Target, an SRPBCC domain-containing protein from Streptomyces: MAREFEVRRDQDLPATPEQVWDAVATGAGNLGWLYPMEVEPRVGGKATRGDSTVVAWEPPHHFAVRATQDGGFSNTLTYRIESADGGASHLRMGIHWVHTGVVDDTWNWETKTDAAEKHVDFYQHSLAGYLSHFAGRPAVYVKAGRDECTDDPADFAALRR

Starting nanobody, numbered sequentially rather than by an antibody scheme: QVQLQESGGGLVQAGGSLRLSCAASGGTVSDYDMAWFRQAPGKAREFAAGIYSIPGILDYEDSVKGRFTISRDNAKNTMYLQMNSLKPEDTAVYYCAAEEPPGPLTFITPSSMKYWGKGTQVTVSS

Modelled complex:
């Protein structure tokens, strides 16, 4: 009846903990590699498109959000960021599902958990591409990027001035 | 906000094929998690196939895997369900549904879907 599912992924990133934090825990950062997001920067704050709640806020090391759905389902997405040698970071990204309600016969838990693993794989790939892309760019472009001078395709909507 | 209109249902012999269409207006299909649900007479509405807003992530009920293919055509703002090797147990009203992804990860369930079409009947004769 009650079911749990976890996906955990580890990833080394060529970015400082603060850079990783800015990518995962801010709306501006998230827009660069994932969904549009708004986040109130505190435990209990609203996050993403309003359906998630911040359950951990410890910059730059620990950010987590939780969403719930009907039928006793919750999904917690967690980022844990640690320093690594050479100004790099180690990121643990995870999701944790808990389903305590009655799962009706319209659910296929196996296909849903497969989709969840693929989402986390996409998150890892997209985040790594985003951070590696910025790690290779001059600081001048970051400052001038408020004008229109980024060549990061993920940030193109943010360039409109 | 988004409005959905199904088409392509009908009567088909077992082993045959149909393609269902779900035309969207008032929104762009690629911004939504979308799905096909089906409801046989006297039964609950159940998930058949889903396509997430994140490209390349698809979701199929076990009984339709390998026979049904869900897809999107962004230029026509339309979702499709290609149904091959149809069986009498596939007989149902088929509904398309959509929802904006509510957070960092979403699931497609009947209760998570906000926007629904009116349905199209598929009947598979034995």
């Amino acid at each position: 009846m009650a079911r749990e599912f976890e996906v955990r992924r580890d990833q080394d990133l060529p970015a400082t903990p603060e850079q990783v934090w800015d990518a995962v825990a801010t709306g501006a950062g998230n827009l660069g590699w994932l969904y549009p997001m708004e986040v109130e920067p505190r435990v209990g704050g609203k996050a993403t498109r309003g359906d998630s709640t911040v359950v951990a806020w410890e910059p730059p090391h620990h950010f987590a959000v939780r969403a719930t759905q009907d039928g006793g389902f919750s999904n917690t997405l967690t980022y844990r960021i640690e320093s690594a040698d050479g100004g790099a970071s180690h990121l643990r990204m995870g999701i944790h599902w808990v389903h305590t309600g009655v799962v009706d016969d319209t659910w296929n838990w196996e296909t849903k958990t497969d989709a969840a693993e693929k989402h986390v794989d996409f998150y890892q790939h997209s985040l790594a591409g985003y951070l590696s892309h910025f790690a290779g760019r001059p600081a001048v472009y970051v400052k001038a990027g408020r004008d229109e001078c980024t060549d990061d395709p993920a940030d193109f909507a943010a360039l409109r001035r | 906000q988004v409005q959905l209109q199904e088409s392509g249902g009908g009567l088909v012999q077992a082993g045959g094929s149909l393609r269902l269409s779900c035309a969207a207006s008032g929104g762009t299909v690629s911004d939504y998690d979308m799905a096909w649900f089906r409801q046989a007479p006297g039964k609950a509405r159940e998930f058949a196939a889903g396509i997430y807003s994140i490209p390349g992530i698809l979701d199929y009920e076990d009984s339709v895997k390998g026979r049904f293919t869900i897809s999107r055509d962004n230029a026509k703002n339309t979702m499709y369900l290609q149904m091959n090797s149809l069986k009498p147990e596939d007989t149902a009203v088929y509904y398309c549904a959509a929802e904006e992804p509510p957070g960092p990860l979403t699931f497609i369930t009947p209760s998570s879907m906000k926007y629904w079409g009116k349905g199209t009947q598929v009947t598979v004769s034995s």

All structures, and all verdicts on whether a mutation strengthens, weakens or preserves binding, are computed rather than measured.

## Round 1: E99R/P110L

Q: In the binder's CDR3 loop, Glu99 has no steady target contact and Pro110 only grazes target Thr106. What is the impact of E99R/P110L on binding strength?

A: Predicted binding strength increases, and this design becomes the incumbent, the best so far. Neither new residue holds a target contact, but the pose shifts: binder Asp31 gains a salt bridge to target Lys143, and binder Phe107 trades target Phe73 for Ala116. The benefit seems indirect and cannot be assigned to either mutation.

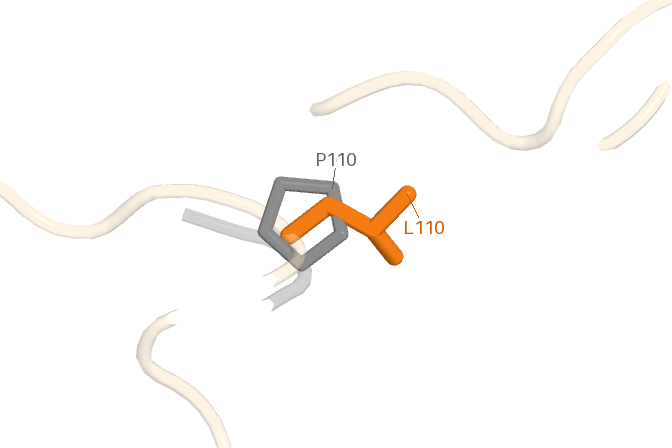
P110L, with the old binder overlaid on the new pose, the old side chain gray and the new orange; target residues, otherwise blue, are too distant to appear. These views use one predicted model apiece and draw its polar contacts as dashes; the text follows the consensus of the predictions, so the two can differ.

## Round 2: I57F/D59Y

Q: In CDR2, Ile57 rests against target Ala115, Lys118 and His119, while Asp59 hydrogen-bonds to target Thr111 and forms a salt bridge with Lys112. How does binding shift, if at all, with I57F/D59Y?

A: It shifts sharply downward in the prediction. No reliable pose emerges. Two aromatic rings may crowd this target helix, and tyrosine also removes the negative charge that pairs with its lysine.

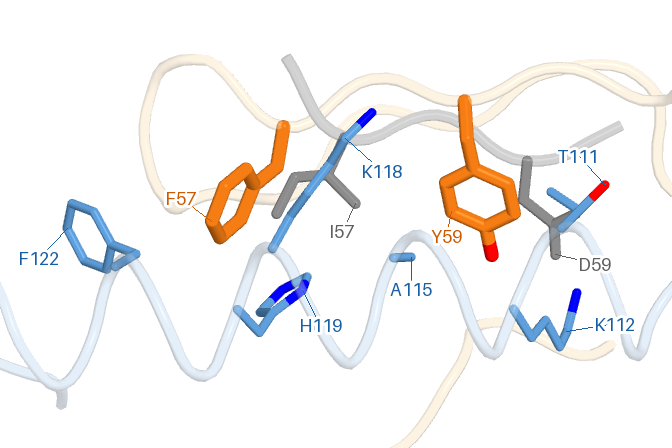
I57F/D59Y beside target Thr111, Lys112, Ala115, Lys118 and His119.

## Round 3: T106N/S111T

Q: In CDR3, Thr106 lies against target Gln69, and Ser111 brushes target Asp70. After T106N/S111T, does the binder attach better than before?

A: Yes, it is predicted to attach better, and both mutations are kept. Asn106 retains the Gln69 contact, while binder Thr111 packs against and hydrogen-bonds to Asp70. The pose shifts, returning binder Phe107 to target Phe73 and breaking the salt bridge to target Lys143. The new hydrogen bond may help, though this round cannot separate the mutations.

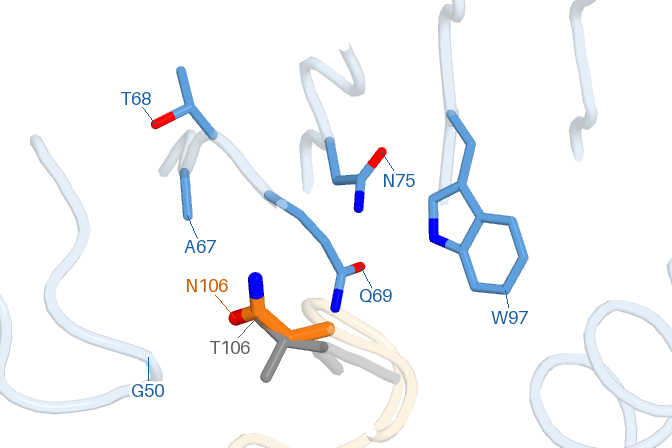
T106N near target Gln69, Asn75 and Trp97.

## Round 4: N106T

Q: Binder Asn106 sits against target Gln69. What impact does the reversal N106T have on binding strength?

A: Computed binding strength decreases, so Asn106 stays. Threonine still touches Gln69, and the contacts do not explain the drop. Because binder Thr111 is unchanged, however, the comparison isolates a preference for asparagine at 106.

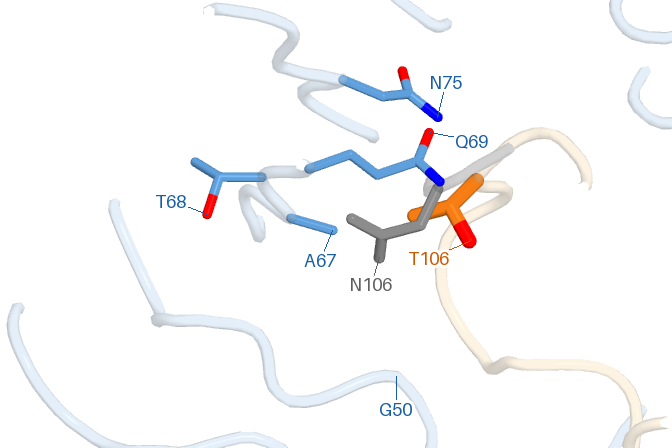
N106T beside target Ala67, Gln69 and Asn75.

## Round 5: L105I/T111S

Q: In CDR3, Leu105 contacts target Arg49, Asn75 and Thr76, with a backbone hydrogen bond to Asn75, while binder Thr111 bonds to target Asp70. Which way, if any, does L105I/T111S move binding?

A: Predicted binding moves downward. Both new residues make only glancing contact, and binder Asn106 and Phe107 lose interactions with target Gln69. Isoleucine branches closer to the backbone and serine lacks threonine's methyl group; either change could unseat the loop.

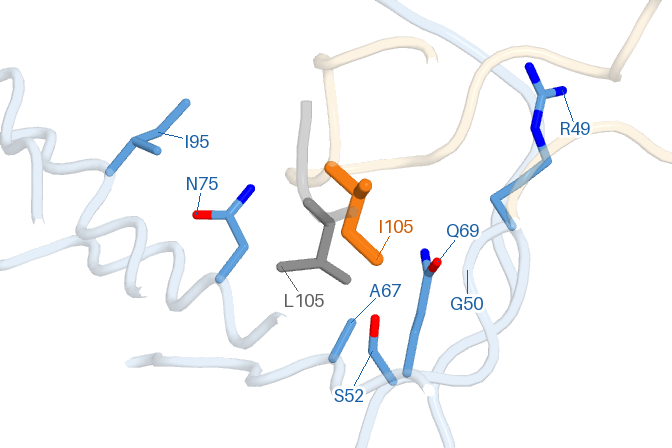
L105I among target Arg49, Ala67, Asn75 and Ile95.

## Round 6: I57Y

Q: Binder Ile57 lies on the helix bearing target Ala115, Lys118 and His119. Does I57Y make the binder attach better?

A: No, it is expected to attach far less well, and it cannot be placed on the target with confidence. As in round 2, an aromatic ring may be too bulky here, and this time no second mutation clouds the result.

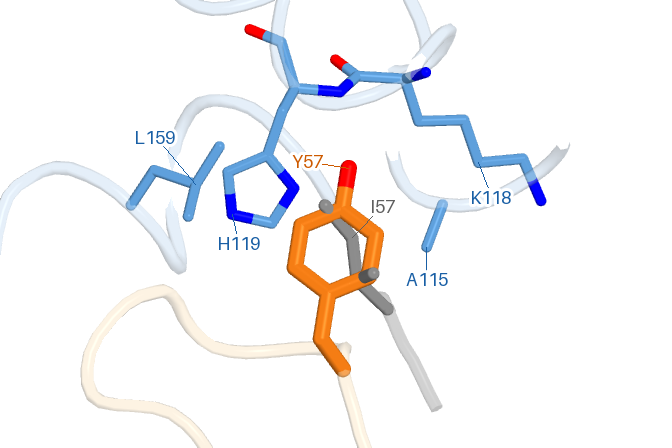
I57Y with target Ala115, Lys118, His119 and Leu159.

## Round 7: Y52L/G103D

Q: Tyr52 in CDR2 leans on target Ala115 and His119, and Gly103 in CDR3 skims target Tyr35, His119 and Tyr123. What does Y52L/G103D do to binding strength?

A: Modelled binding strength falls steeply. With no trustworthy pose, the cause is uncertain: losing the tyrosine ring, burying a negative charge among aromatic residues, or both could be responsible.

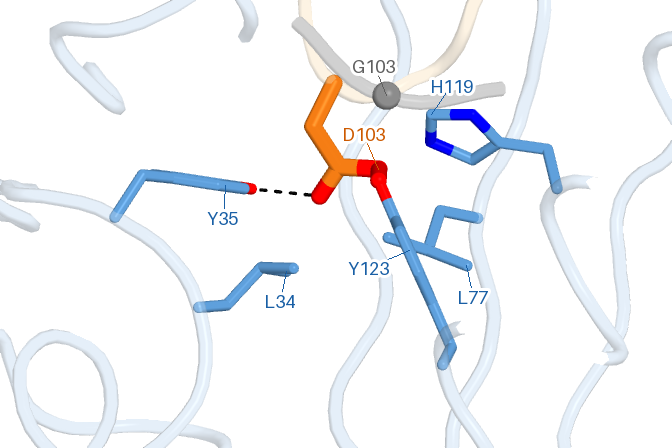
G103D near target Leu34, Tyr35, His119 and Tyr123.

## Round 8: P101I

Q: Pro101 in CDR3 packs against target Tyr35. How does binding shift, if at all, with P101I?

A: The predicted shift is downward. Ile101 loses Tyr35 and only grazes target Arg49. Proline both sits well against aromatic rings and restricts the backbone, so the mutation may cost loop shape as well as packing.

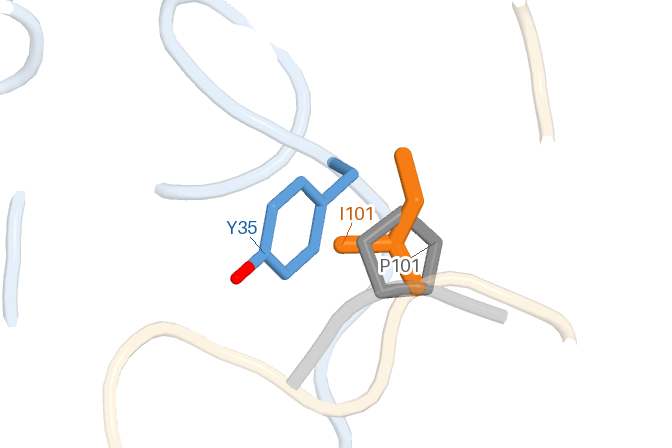
P101I beside target Tyr35.

## Round 9: I54R/F107L

Q: Ile54 in CDR2 contacts target His119, Phe122 and Tyr123. Phe107 in CDR3 nestles among target Gln69, Phe73, Trp97, Trp107 and Lys112. Is attachment better after I54R/F107L?

A: No, predicted attachment is much weaker. In a shifted pose, Arg54 meets target Tyr35 instead, and Leu107 keeps only Trp97 and Lys112. A charge probably suits the first aromatic patch poorly, and leucine may underfill the second, but neither effect is isolated.

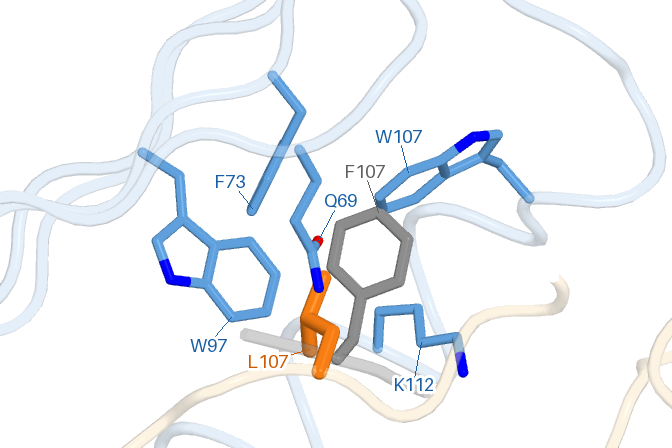
F107L among target Gln69, Phe73, Trp97, Trp107 and Lys112.

## Round 10: Y52S

Q: Binder Tyr52 covers target Ala115 and His119. How does Y52S affect binding strength?

A: Computed binding strength decreases greatly. Ser52 hydrogen-bonds to His119, but the ring's packing is gone, as is the hydrogen bond from binder Asp59 to target Thr111. A small polar contact apparently cannot replace a broad surface against this helix.

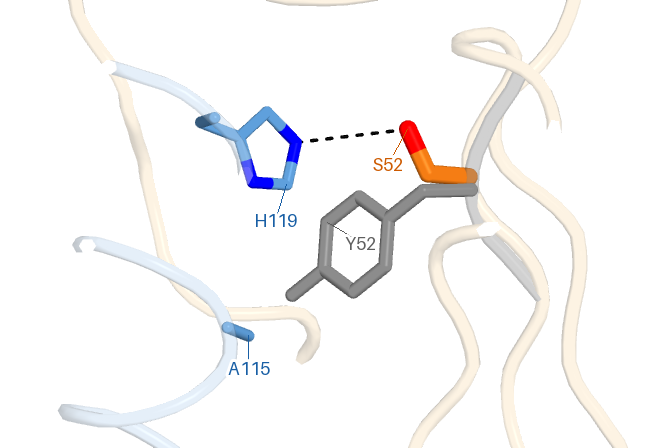
Y52S with target Ala115 and His119.

## Round 11: P101Y

Q: Binder Pro101 rests on target Tyr35. Does binding shift with P101Y, and in which direction?

A: It is predicted to shift downward. Tyr101 still packs against Tyr35, so the contacts offer no explanation. With isoleucine also falling short, proline's backbone constraint is a plausible reason.

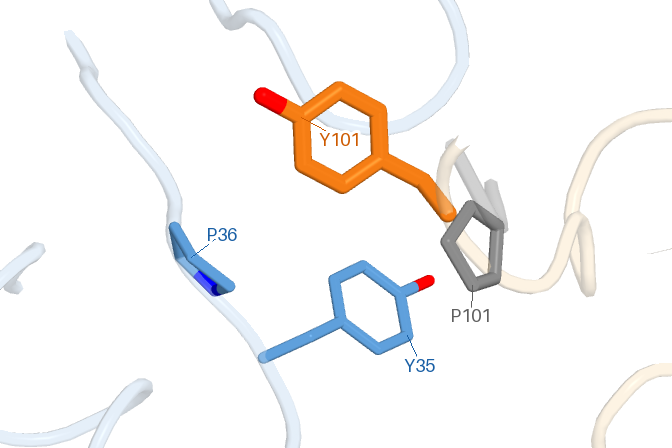
P101Y beside target Tyr35 and Pro36.

## Round 12: G103F

Q: Binder Gly103 makes only light contact with target Tyr35, His119 and Tyr123. After G103F, does the binder attach better?

A: No, it is modelled to attach about as before, and the incumbent stays. Phe103 reaches target Leu34, Met37, Arg49, Val65 and Leu77, and its backbone hydrogen-bonds to target Ser52. There seems to be room for a ring, though losing glycine's flexibility may offset the added packing.

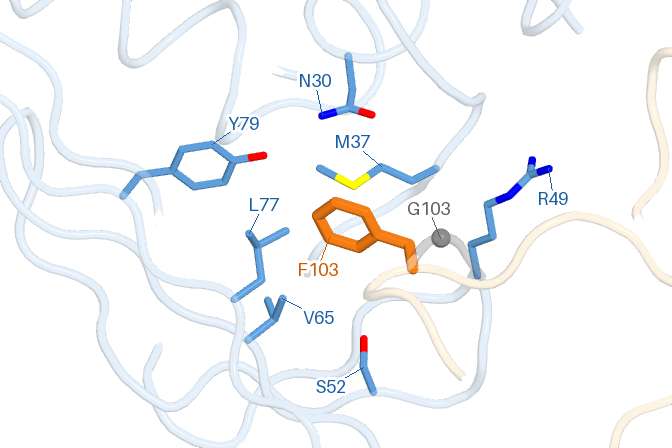
G103F, with the old binder overlaid on the new pose, near target Met37, Arg49, Ser52, Val65 and Leu77.

## Round 13: G103K/K114R

Q: In CDR3, Gly103 skims target Tyr35, His119 and Tyr123, and Lys114 brushes target Asp51. What is the impact of G103K/K114R?

A: Predicted binding strength decreases. Lys103 hydrogen-bonds to target Asn30, Thr48 and Tyr79 and lies against Leu34, Met37 and Leu77, while binder Arg114 has no steady partner. Burying a charge among those nonpolar side chains may cost more than the bonds repay, although K114R could also contribute.

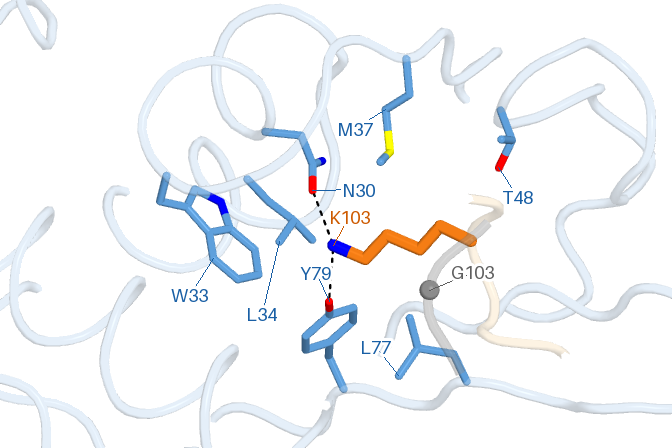
G103K, with the old binder overlaid on the new pose, near target Asn30, Leu34, Met37, Leu77 and Tyr79.

## Round 14: D59N/T109I

Q: Binder Asp59 bonds to target Thr111 and pairs with Lys112. Thr109 in CDR3 hydrogen-bonds to target Asp70 and touches Trp107. How does binding shift, if at all, with D59N/T109I?

A: Computed binding shifts far downward. Asn59 bonds to the backbone of target Thr111 but forms no salt bridge, and Ile109 merely grazes Lys112. The pose moves, costing binder Ile54 and Ile57 some helix contacts. Losing either the charge or the hydroxyl could explain the drop.

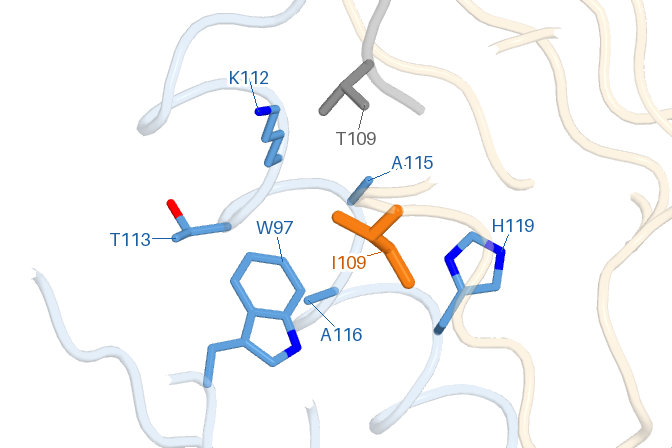
T109I, with the old binder overlaid on the new pose, near target Trp97, Lys112 and Ala116.

## Round 15: P102Q

Q: Pro102 in CDR3 lightly touches target Tyr35, Arg49, Gly50 and Tyr123. Does the binder attach better after P102Q?

A: Yes, it is predicted to attach better and becomes the incumbent. Gln102 settles against target Gly50, and binder Asn106 gains a hydrogen bond to target Asn75. Removing this proline may free the loop to seat more closely.

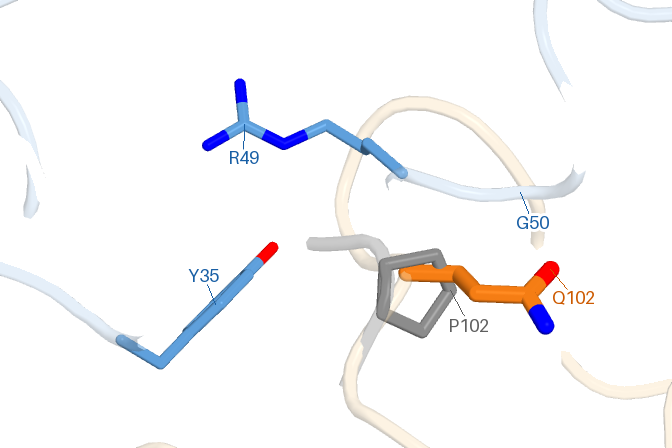
P102Q beside target Tyr35, Arg49 and Gly50.

## Round 16: Y52S/N106S

Q: Binder Tyr52 lies on target Ala115 and His119, while binder Asn106 touches target Gln69 and bonds to Asn75. What does Y52S/N106S do to binding strength?

A: Predicted binding strength decreases, so the incumbent stands. Ser52 hydrogen-bonds to His119 and Ser106 to Gln69, but the Asn75 bond disappears, along with the bond from binder Thr109 to target Asp70. Lost packing is a likely cause, consistent with round 10, though the share due to N106S is unknown.

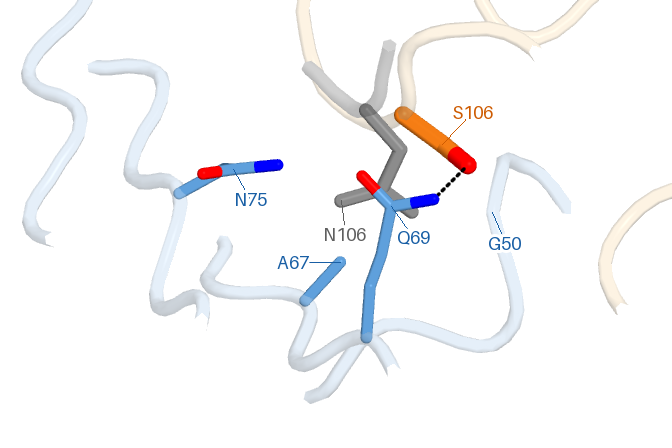
N106S near target Gly50, Ala67, Gln69 and Asn75.

## The resulting design

The overall best comes from round 15. It carries E99R/P102Q/T106N/P110L/S111T and is predicted to bind far better than the starting nanobody, with a confidently modelled interface.

Final sequence: QVQLQESGGGLVQAGGSLRLSCAASGGTVSDYDMAWFRQAPGKAREFAAGIYSIPGILDYEDSVKGRFTISRDNAKNTMYLQMNSLKPEDTAVYYCAAREPQGPLNFITLTSMKYWGKGTQVTVSS

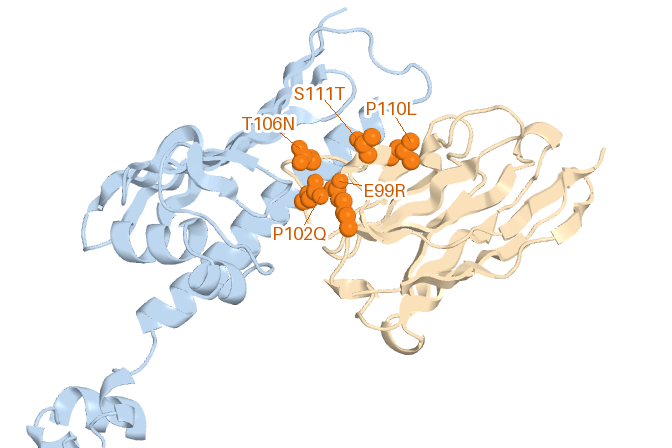
The whole final complex, with the target pale blue, the binder pale orange and side chains that differ from the start as orange spheres.

## What this target wants

Along the target helix from Thr111 to Tyr123, the predictions favor a CDR2 with aromatic Tyr52, aliphatic Ile54 and Ile57, and acidic Asp59 facing target Lys112. Single mutations support Tyr52 and Ile57, while the others rest on paired changes.

In CDR3, they favor rigid Pro101, followed by glutamine at 102 and glycine at 103, where phenylalanine is tolerated without gain. Binder Pro104, never mutated, joins Leu105 and Phe107 in supplying hydrophobic packing. The amide of binder Asn106 meets target Asn75, and the hydroxyls of binder Thr109 and Thr111 meet target Asp70. Binder Arg99 and Leu110 are favored as a pair, apparently indirectly.

The predictions argue against serine at binder position 52, aromatic bulk at 57 and replacing Pro101. Less certainly, they disfavor charge at 54 or 103, a smaller residue at 107, and removing the charge at 59 or the hydroxyl at 109. They tend to reward a closer CDR3 fit that preserves these anchors, rather than extra contacts alone.